Biochemist: The target is the BRCT domain of mouse PAX-interacting protein 1: PGGKPCSQHIISVTGFVDNDRDDLKLMAYLAGAKYTGYLCRSNTVLICKEPSGLKYEKAKEWRIPCVNAQWLGDILLGNFEALRQVQYS

The starting nanobody, numbered sequentially along its chain, is: QVQLQESGGGLVQAGGSLRLSCVASGRTISRDAMVWFRQAPGKERKFVAAIDDQGTDYAESVKGRFTISRDNAKNTVHLQMNSLKPEDTAVYYCHSVDDKTDAEYWGKGTQVTVSS

The predicted pose of the binder on its target:
């Protein structure tokens, strides 16, 4: 994209497996984000397939925004309004 | 059956060092995200350090004093803890997250006690 729209983001994901997970890793890289396979307090967003699981519960506890995969997809397509959305609260 | 077994905890004086180990069996952890958490009595479990294929990360309270490392040949993760403080007293838990499936595993914990 014409900049690094997620350059301030440290992304983790939950509920995605195999190729879907690999695709999200690549999408995060293309958006300029850092990616971690774990979740810690320094993460800035969690991409969830479902609002459930240990990562999701930790993200809620730590007030890390939880979003769906469409969030990242929209950003890569140039829809930057997505940067302000929280899908799961 | 996947098991994570921590060892290396104990009683140490402030300023001292300990080296924790977490040995995995039942799966190869070389591609997992490996994390150490700790829990003091009456408190929530807190992140300490992590290692994955992207690098390492540390809680601010331990940065510069603790070092996480992985020995894939021995299917083991280590936490070297230097300059220990009484506030580091906790049960330390090893945690793994499967890079492909998001499956999570926990060890039973090892007690670290730092006396002043």

Structural biologist: Every structure and binding outcome here is a computed prediction, with no assay behind it.

Biochemist: Does Val35→Leu + Asp53→Tyr + Asp57→Asn + Asp99→Ser reduce the binder's affinity?

Structural biologist: Yes, predicted affinity falls sharply. In the starting binder, Val35 rests on target Tyr38, Asp57 hydrogen-bonds to target Ser42, and Asp99 forms a salt bridge with target Lys25, which Asp53 grazes. Removing acids near that lysine may hurt, but the variant has no reliable pose to show it.

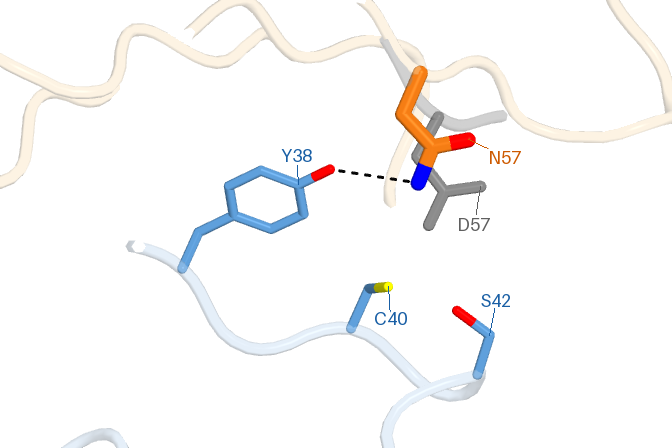
Asp57→Asn, with the old side chain gray, the new one orange, and target Tyr38, Cys40 and Ser42 blue. These views use one predicted model apiece and draw its polar contacts as dashes; the text goes by what most predictions agree on, which may be fewer bonds.

Biochemist: Would Asp99→Glu + Asp102→Gln be a gain or a loss?

Structural biologist: A large predicted loss. Binder Asp102, in CDR3, pairs with target Arg21 and Lys55 and hydrogen-bonds to target Thr14 and the Gly15 backbone. Neutral glutamine cannot form those salt bridges, a plausible cause, though neither mutation is tested alone.

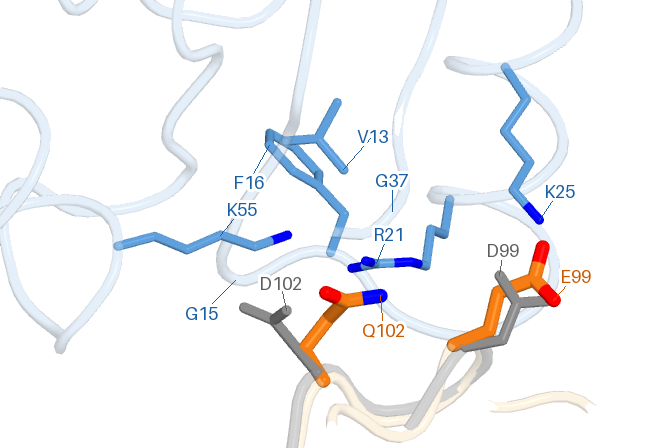
Asp102→Gln + Asp99→Glu overlaid on the earlier pose, near target Arg21, Lys25 and Lys55.

Biochemist: Would Asp52→Leu + Asp99→Val + Lys100→Phe + Asp102→Tyr make the binder better?

Structural biologist: Probably not; it is predicted to be far worse. Binder Asp52 lies against target Tyr38, while the other three supply salt bridges, including Lys100's to target Asp22. Hydrophobic replacements would presumably leave those target charges without partners.

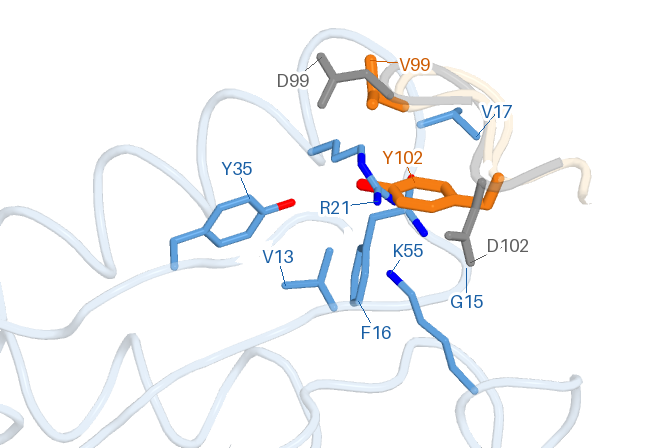
Asp102→Tyr + Asp99→Val overlaid on the earlier pose, near target Arg21, Tyr35 and Lys55.

Biochemist: Tell me if Ala33→Leu + Ala50→Phe compromises binding.

Structural biologist: Yes, modelled binding is badly compromised. Both alanines sit against target Tyr38, and binder Ala33 also meets target Gly37. Methyl groups allow a close approach that larger side chains probably obstruct.

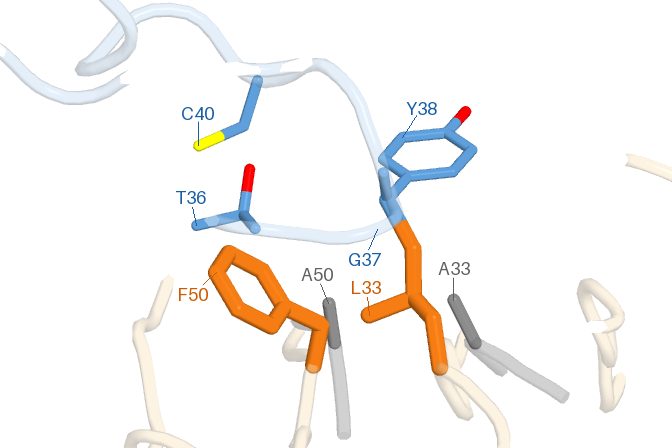
Ala33→Leu + Ala50→Phe beside target Gly37 and Tyr38.

Biochemist: Is Asp53→Tyr + Thr56→Phe + Asp99→Leu + Asp102→Trp tolerated without loss of affinity?

Structural biologist: No, much of the predicted affinity is lost. Binder Thr56 has no consistent contact to give up, but Asp102 again surrenders its charge, this time to a bulky ring. That is my suspect, though no dependable structure emerges to separate the four mutations.

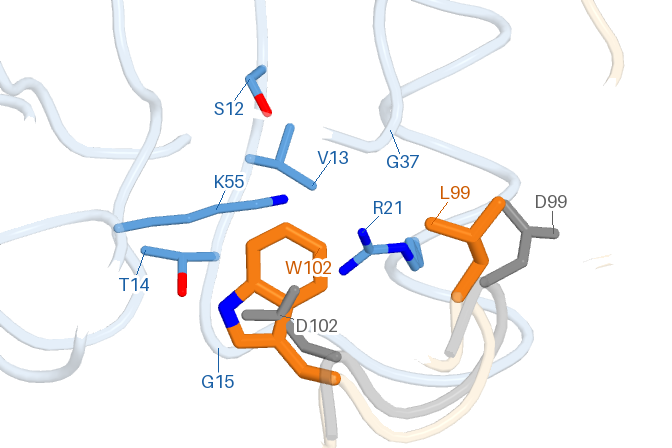
Asp102→Trp + Asp99→Leu overlaid on the earlier pose, near target Thr14, Arg21 and Lys55.

Biochemist: Does Asp52→Leu + Asp57→Tyr + Val97→Leu + Lys100→Ser reduce affinity?

Structural biologist: Yes, computed affinity drops steeply, even with binder Asp102 intact. Serine cannot keep Lys100's salt bridge to target Asp22. The other mutations alter side chains beside target Gly37, Tyr38 and Ser42, so a poorer fit there may contribute.

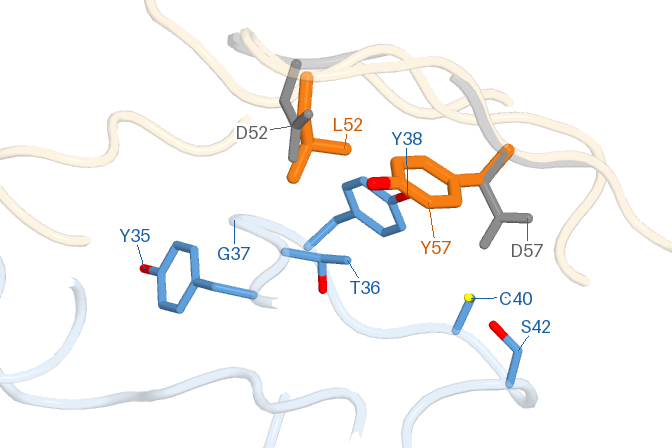
Asp57→Tyr + Asp52→Leu overlaid on the earlier pose, near target Tyr38 and Ser42.

Biochemist: Would Ala50→Met + Glu104→Val be a gain or a loss?

Structural biologist: A heavy loss is predicted. Methionine may crowd target Tyr38, as phenylalanine might at the same position. Binder Glu104 only brushes target Leu54 and Lys55, but its charge could still matter near the lysine.

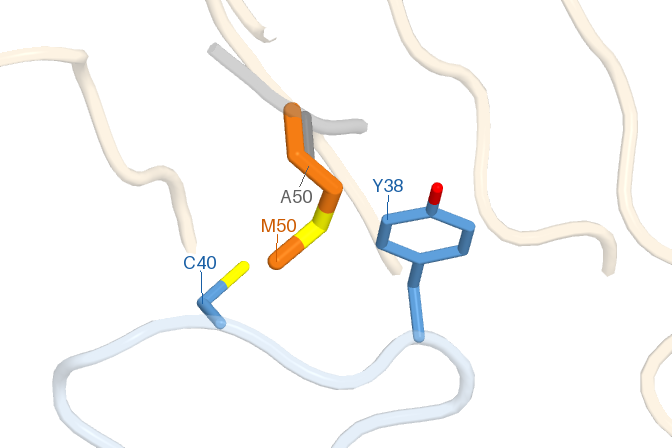
Ala50→Met beside target Tyr38 and Cys40.

Biochemist: Would Asp57→His + Asp99→Leu make the binder better?

Structural biologist: Probably, yes; predicted binding improves, and this becomes the current lead. Binder His57 gives up the bond to target Ser42 and only skims Tyr38. Binder Leu99 loses the salt bridge to target Lys25, but keeps a backbone hydrogen bond to Arg21 and settles against Gly37.

Elsewhere, binder Phe37 meets target Cys40, binder Glu44 pairs with target Arg41, and binder Gln54 hydrogen-bonds to target Tyr29, while binder Ala33 leaves target Gly37. The benefit may come from this wider adjustment.

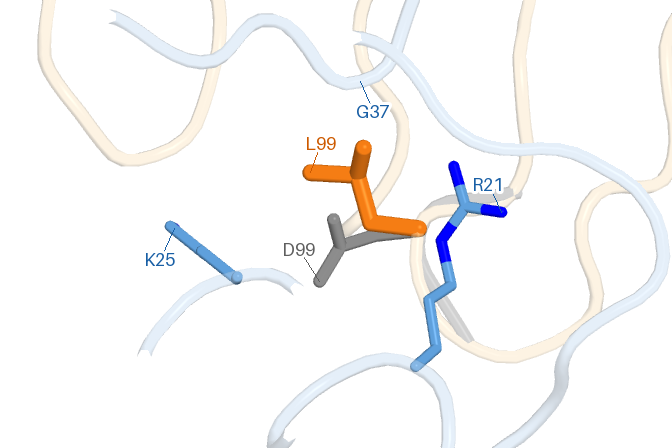
Asp99→Leu beside target Arg21, Lys25 and Gly37.

Biochemist: Tell me if Leu99→Phe + Glu104→Ile compromises that lead's binding.

Structural biologist: Yes, severely, in the prediction. Phenylalanine may be too large where binder Leu99 meets target Gly37. Binder Glu104 now lies against target Leu54 and Lys55, and isoleucine removes its complementary charge. Either could be responsible.

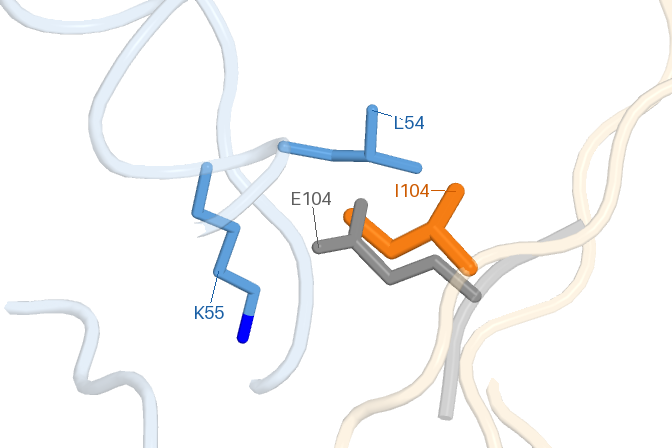
Glu104→Ile overlaid on the earlier pose, near target Leu54 and Lys55.

Biochemist: Is Asp53→Ile + Leu99→Arg tolerated without loss of affinity?

Structural biologist: No, expected affinity is far lower. In the current lead, Asp53 forms a salt bridge with target Lys25. Isoleucine cannot, and arginine brings positive charge close to target Arg21, so both mutations look electrostatically unfavorable.

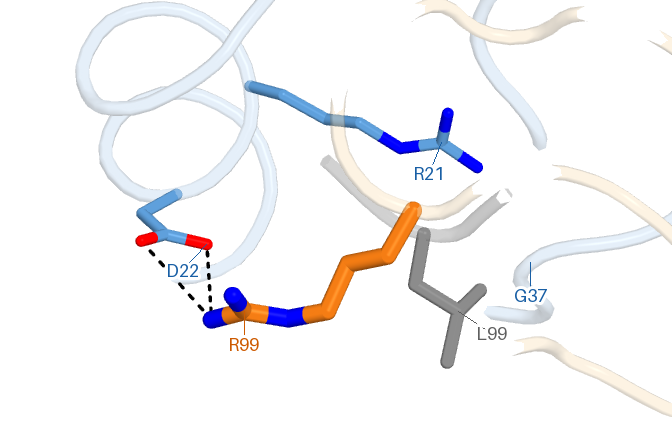
Leu99→Arg beside target Arg21, Asp22 and Gly37.

Biochemist: Does Thr28→Ser + Asp52→Glu + His57→Asp + Leu99→Glu reduce affinity?

Structural biologist: No, predicted affinity rises greatly, making this the current lead. Where binder Asp52 hardly reached target Tyr38, the longer Glu52 lies against target Thr36 and Tyr38 and hydrogen-bonds to the Gly37 backbone. The restored binder Asp57 pairs with target Lys34. Binder Glu99 keeps the backbone bond to target Arg21, adding a salt bridge to it and a hydrogen bond to target Tyr35.

Binder Ala33 and Val97 also gain contact with target Gly37, and at target Lys25 a hydrogen bond from binder Gln54 replaces Asp53's salt bridge. Binder Ser28 makes no lasting contact, so the acids are likelier contributors, though none is isolated.

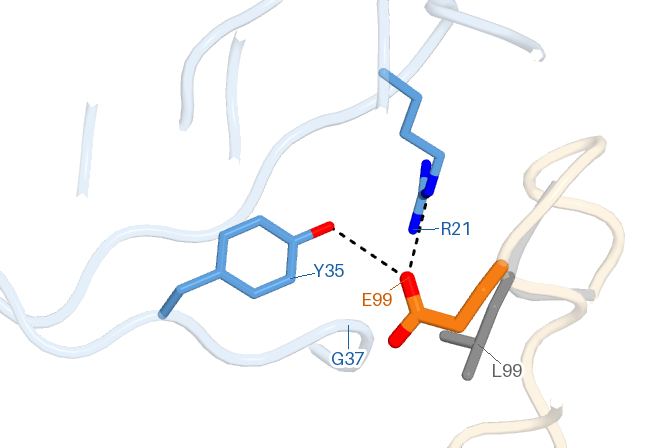
Leu99→Glu beside target Arg21, Tyr35 and Gly37.

Biochemist: Would Glu52→Leu + Asp57→Asn be a gain or a loss?

Structural biologist: A large computed loss. Leucine's side chain cannot hydrogen-bond to the target's Gly37 backbone, and asparagine lacks the charge to pair with target Lys34. This variant alone cannot say which matters more.

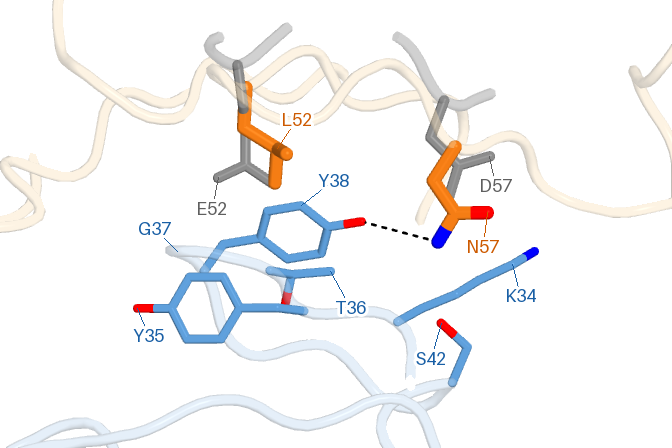
Glu52→Leu + Asp57→Asn beside target Lys34, Gly37 and Tyr38.

Biochemist: Would Glu52→Gln + Asp57→Leu make the binder better?

Structural biologist: Probably not; the prediction is much worse. Glutamine keeps glutamate's reach without its charge, and leucine cannot bridge to target Lys34. Length at binder position 52 seems insufficient, at least when both acids go.

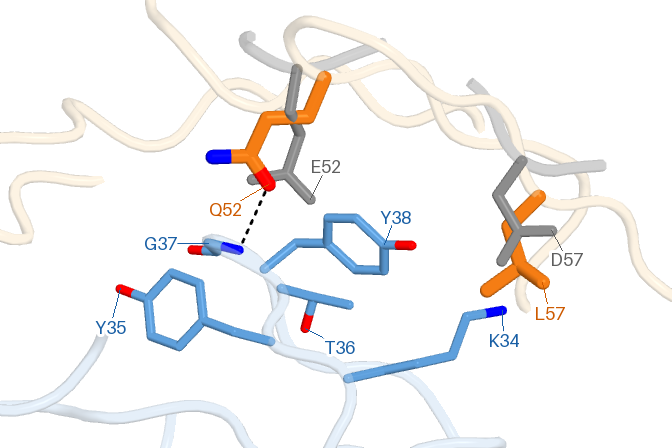
Glu52→Gln + Asp57→Leu beside target Lys34, Thr36 and Tyr38.

Biochemist: Tell me if Ala33→Gln + Glu52→Ser compromises binding.

Structural biologist: Yes, predicted binding suffers greatly. Serine is probably too short to reproduce binder Glu52's contacts with target Thr36, Gly37 and Tyr38, while glutamine adds bulk where binder Ala33 meets that same loop.

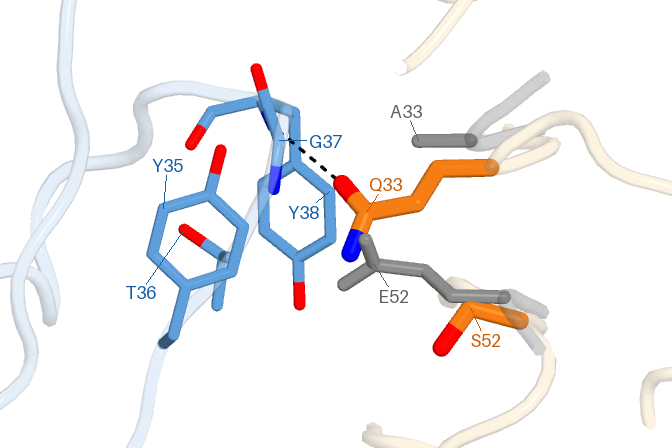
Ala33→Gln + Glu52→Ser beside target Thr36, Gly37 and Tyr38.

Biochemist: Is Asp57→Asn + Glu99→Ser tolerated without loss of affinity?

Structural biologist: Yes, and predicted affinity even improves, so this becomes the current lead. Binder Asn57 trades the salt bridge with target Lys34 for a hydrogen bond to Tyr38. Binder Ser99 keeps only the backbone bond to target Arg21. These contacts don't explain the gain.

Both residues appeared in earlier losing variants, which shifts suspicion toward their companions: Glu52→Leu in one, and Val35→Leu or Asp53→Tyr in the other, although the backgrounds differ.

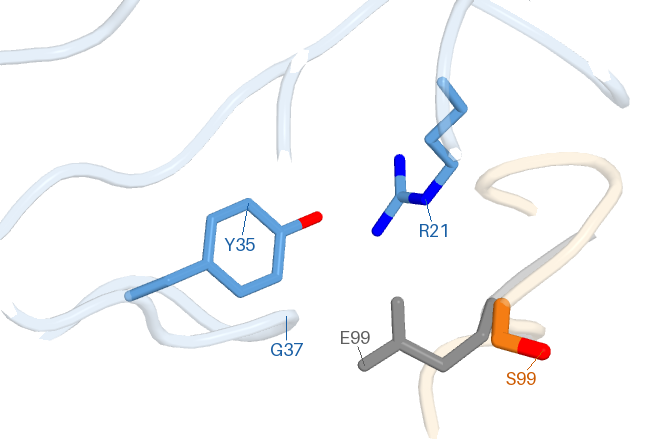
Glu99→Ser beside target Arg21, Tyr35 and Gly37.

Biochemist: Does Val35→Lys + Asp53→Leu + Asp102→Gly + Glu104→Lys reduce affinity?

Structural biologist: Yes, modelled affinity plunges. The binder loses Asp102's polar network and Asp53's salt bridge to target Lys25, which is present again in the current lead. One new lysine replaces a nonpolar contact with target Tyr38, and the other may repel target Lys55.

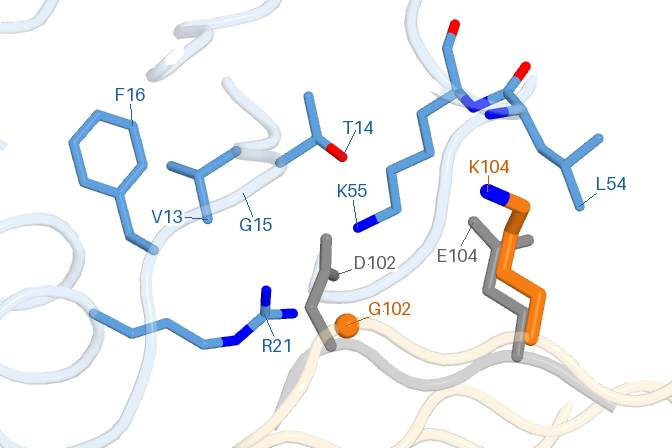
Asp102→Gly + Glu104→Lys overlaid on the earlier pose, near target Thr14, Arg21 and Lys55.

Biochemist: Would Asp53→Gln + Asn57→Ile + Val97→Tyr + Ser99→Glu be a gain or a loss?

Structural biologist: A major predicted loss. Binder Glu99 suited an earlier lead, so I suspect the others. Glutamine removes the charge facing target Lys25, isoleucine cannot hydrogen-bond to target Tyr38, and tyrosine may overfill binder Val97's place against target Gly37 and Tyr38.

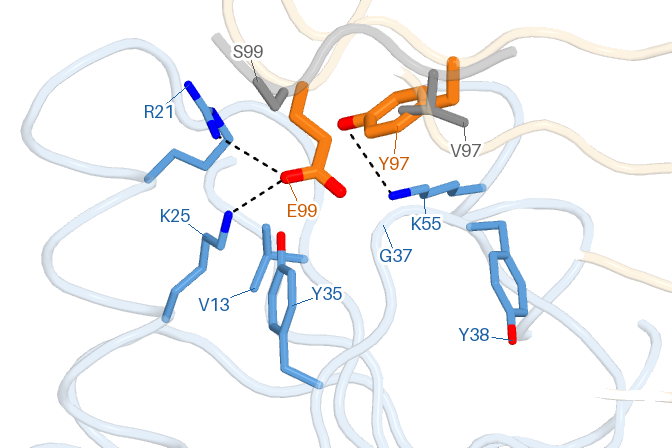
Val97→Tyr + Ser99→Glu beside target Arg21, Gly37 and Tyr38.

Biochemist: Which design comes out best overall?

Structural biologist: The current lead, which carries Thr28→Ser + Asp52→Glu + Asp57→Asn + Asp99→Ser. It has a confidently modelled interface and is predicted to bind far better than the start: QVQLQESGGGLVQAGGSLRLSCVASGRSISRDAMVWFRQAPGKERKFVAAIEDQGTNYAESVKGRFTISRDNAKNTVHLQMNSLKPEDTAVYYCHSVDSKTDAEYWGKGTQVTVSS

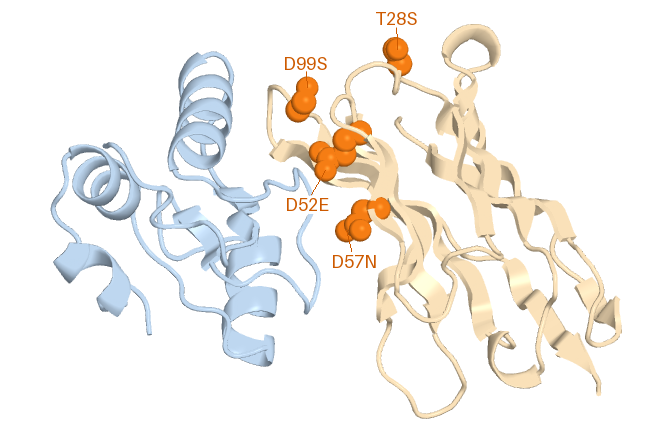
The final complex, with the target pale blue, the binder pale orange, and side chains that differ from the start as orange spheres.

Biochemist: What does this target want from a binder?

Structural biologist: The predictions favor a close fit around target Gly37 and Tyr38. The binder supplies it with small Ala33 and Ala50, compact nonpolar Val35 and Val97, aromatic Phe47, and a Glu52 long enough to reach the target's backbone. They also favor matched charges: binder Asp102 with target Arg21 and Lys55, Lys100 with target Asp22, Asp53 with target Lys25, Glu44 with target Arg41, and Glu104 near target Lys55.

Binder positions 57 and 99 are more permissive. Leads carry aspartate, histidine or asparagine at 57, and aspartate, leucine, glutamate or serine at 99, where the backbone bond to target Arg21 is the constant.

Because the mutations come in groups, these preferences are inferences. The predictions argue against adding bulk around target Tyr38, replacing Glu52 or Asp102 with neutral residues, and placing positive charge beside target Arg21 or Lys55.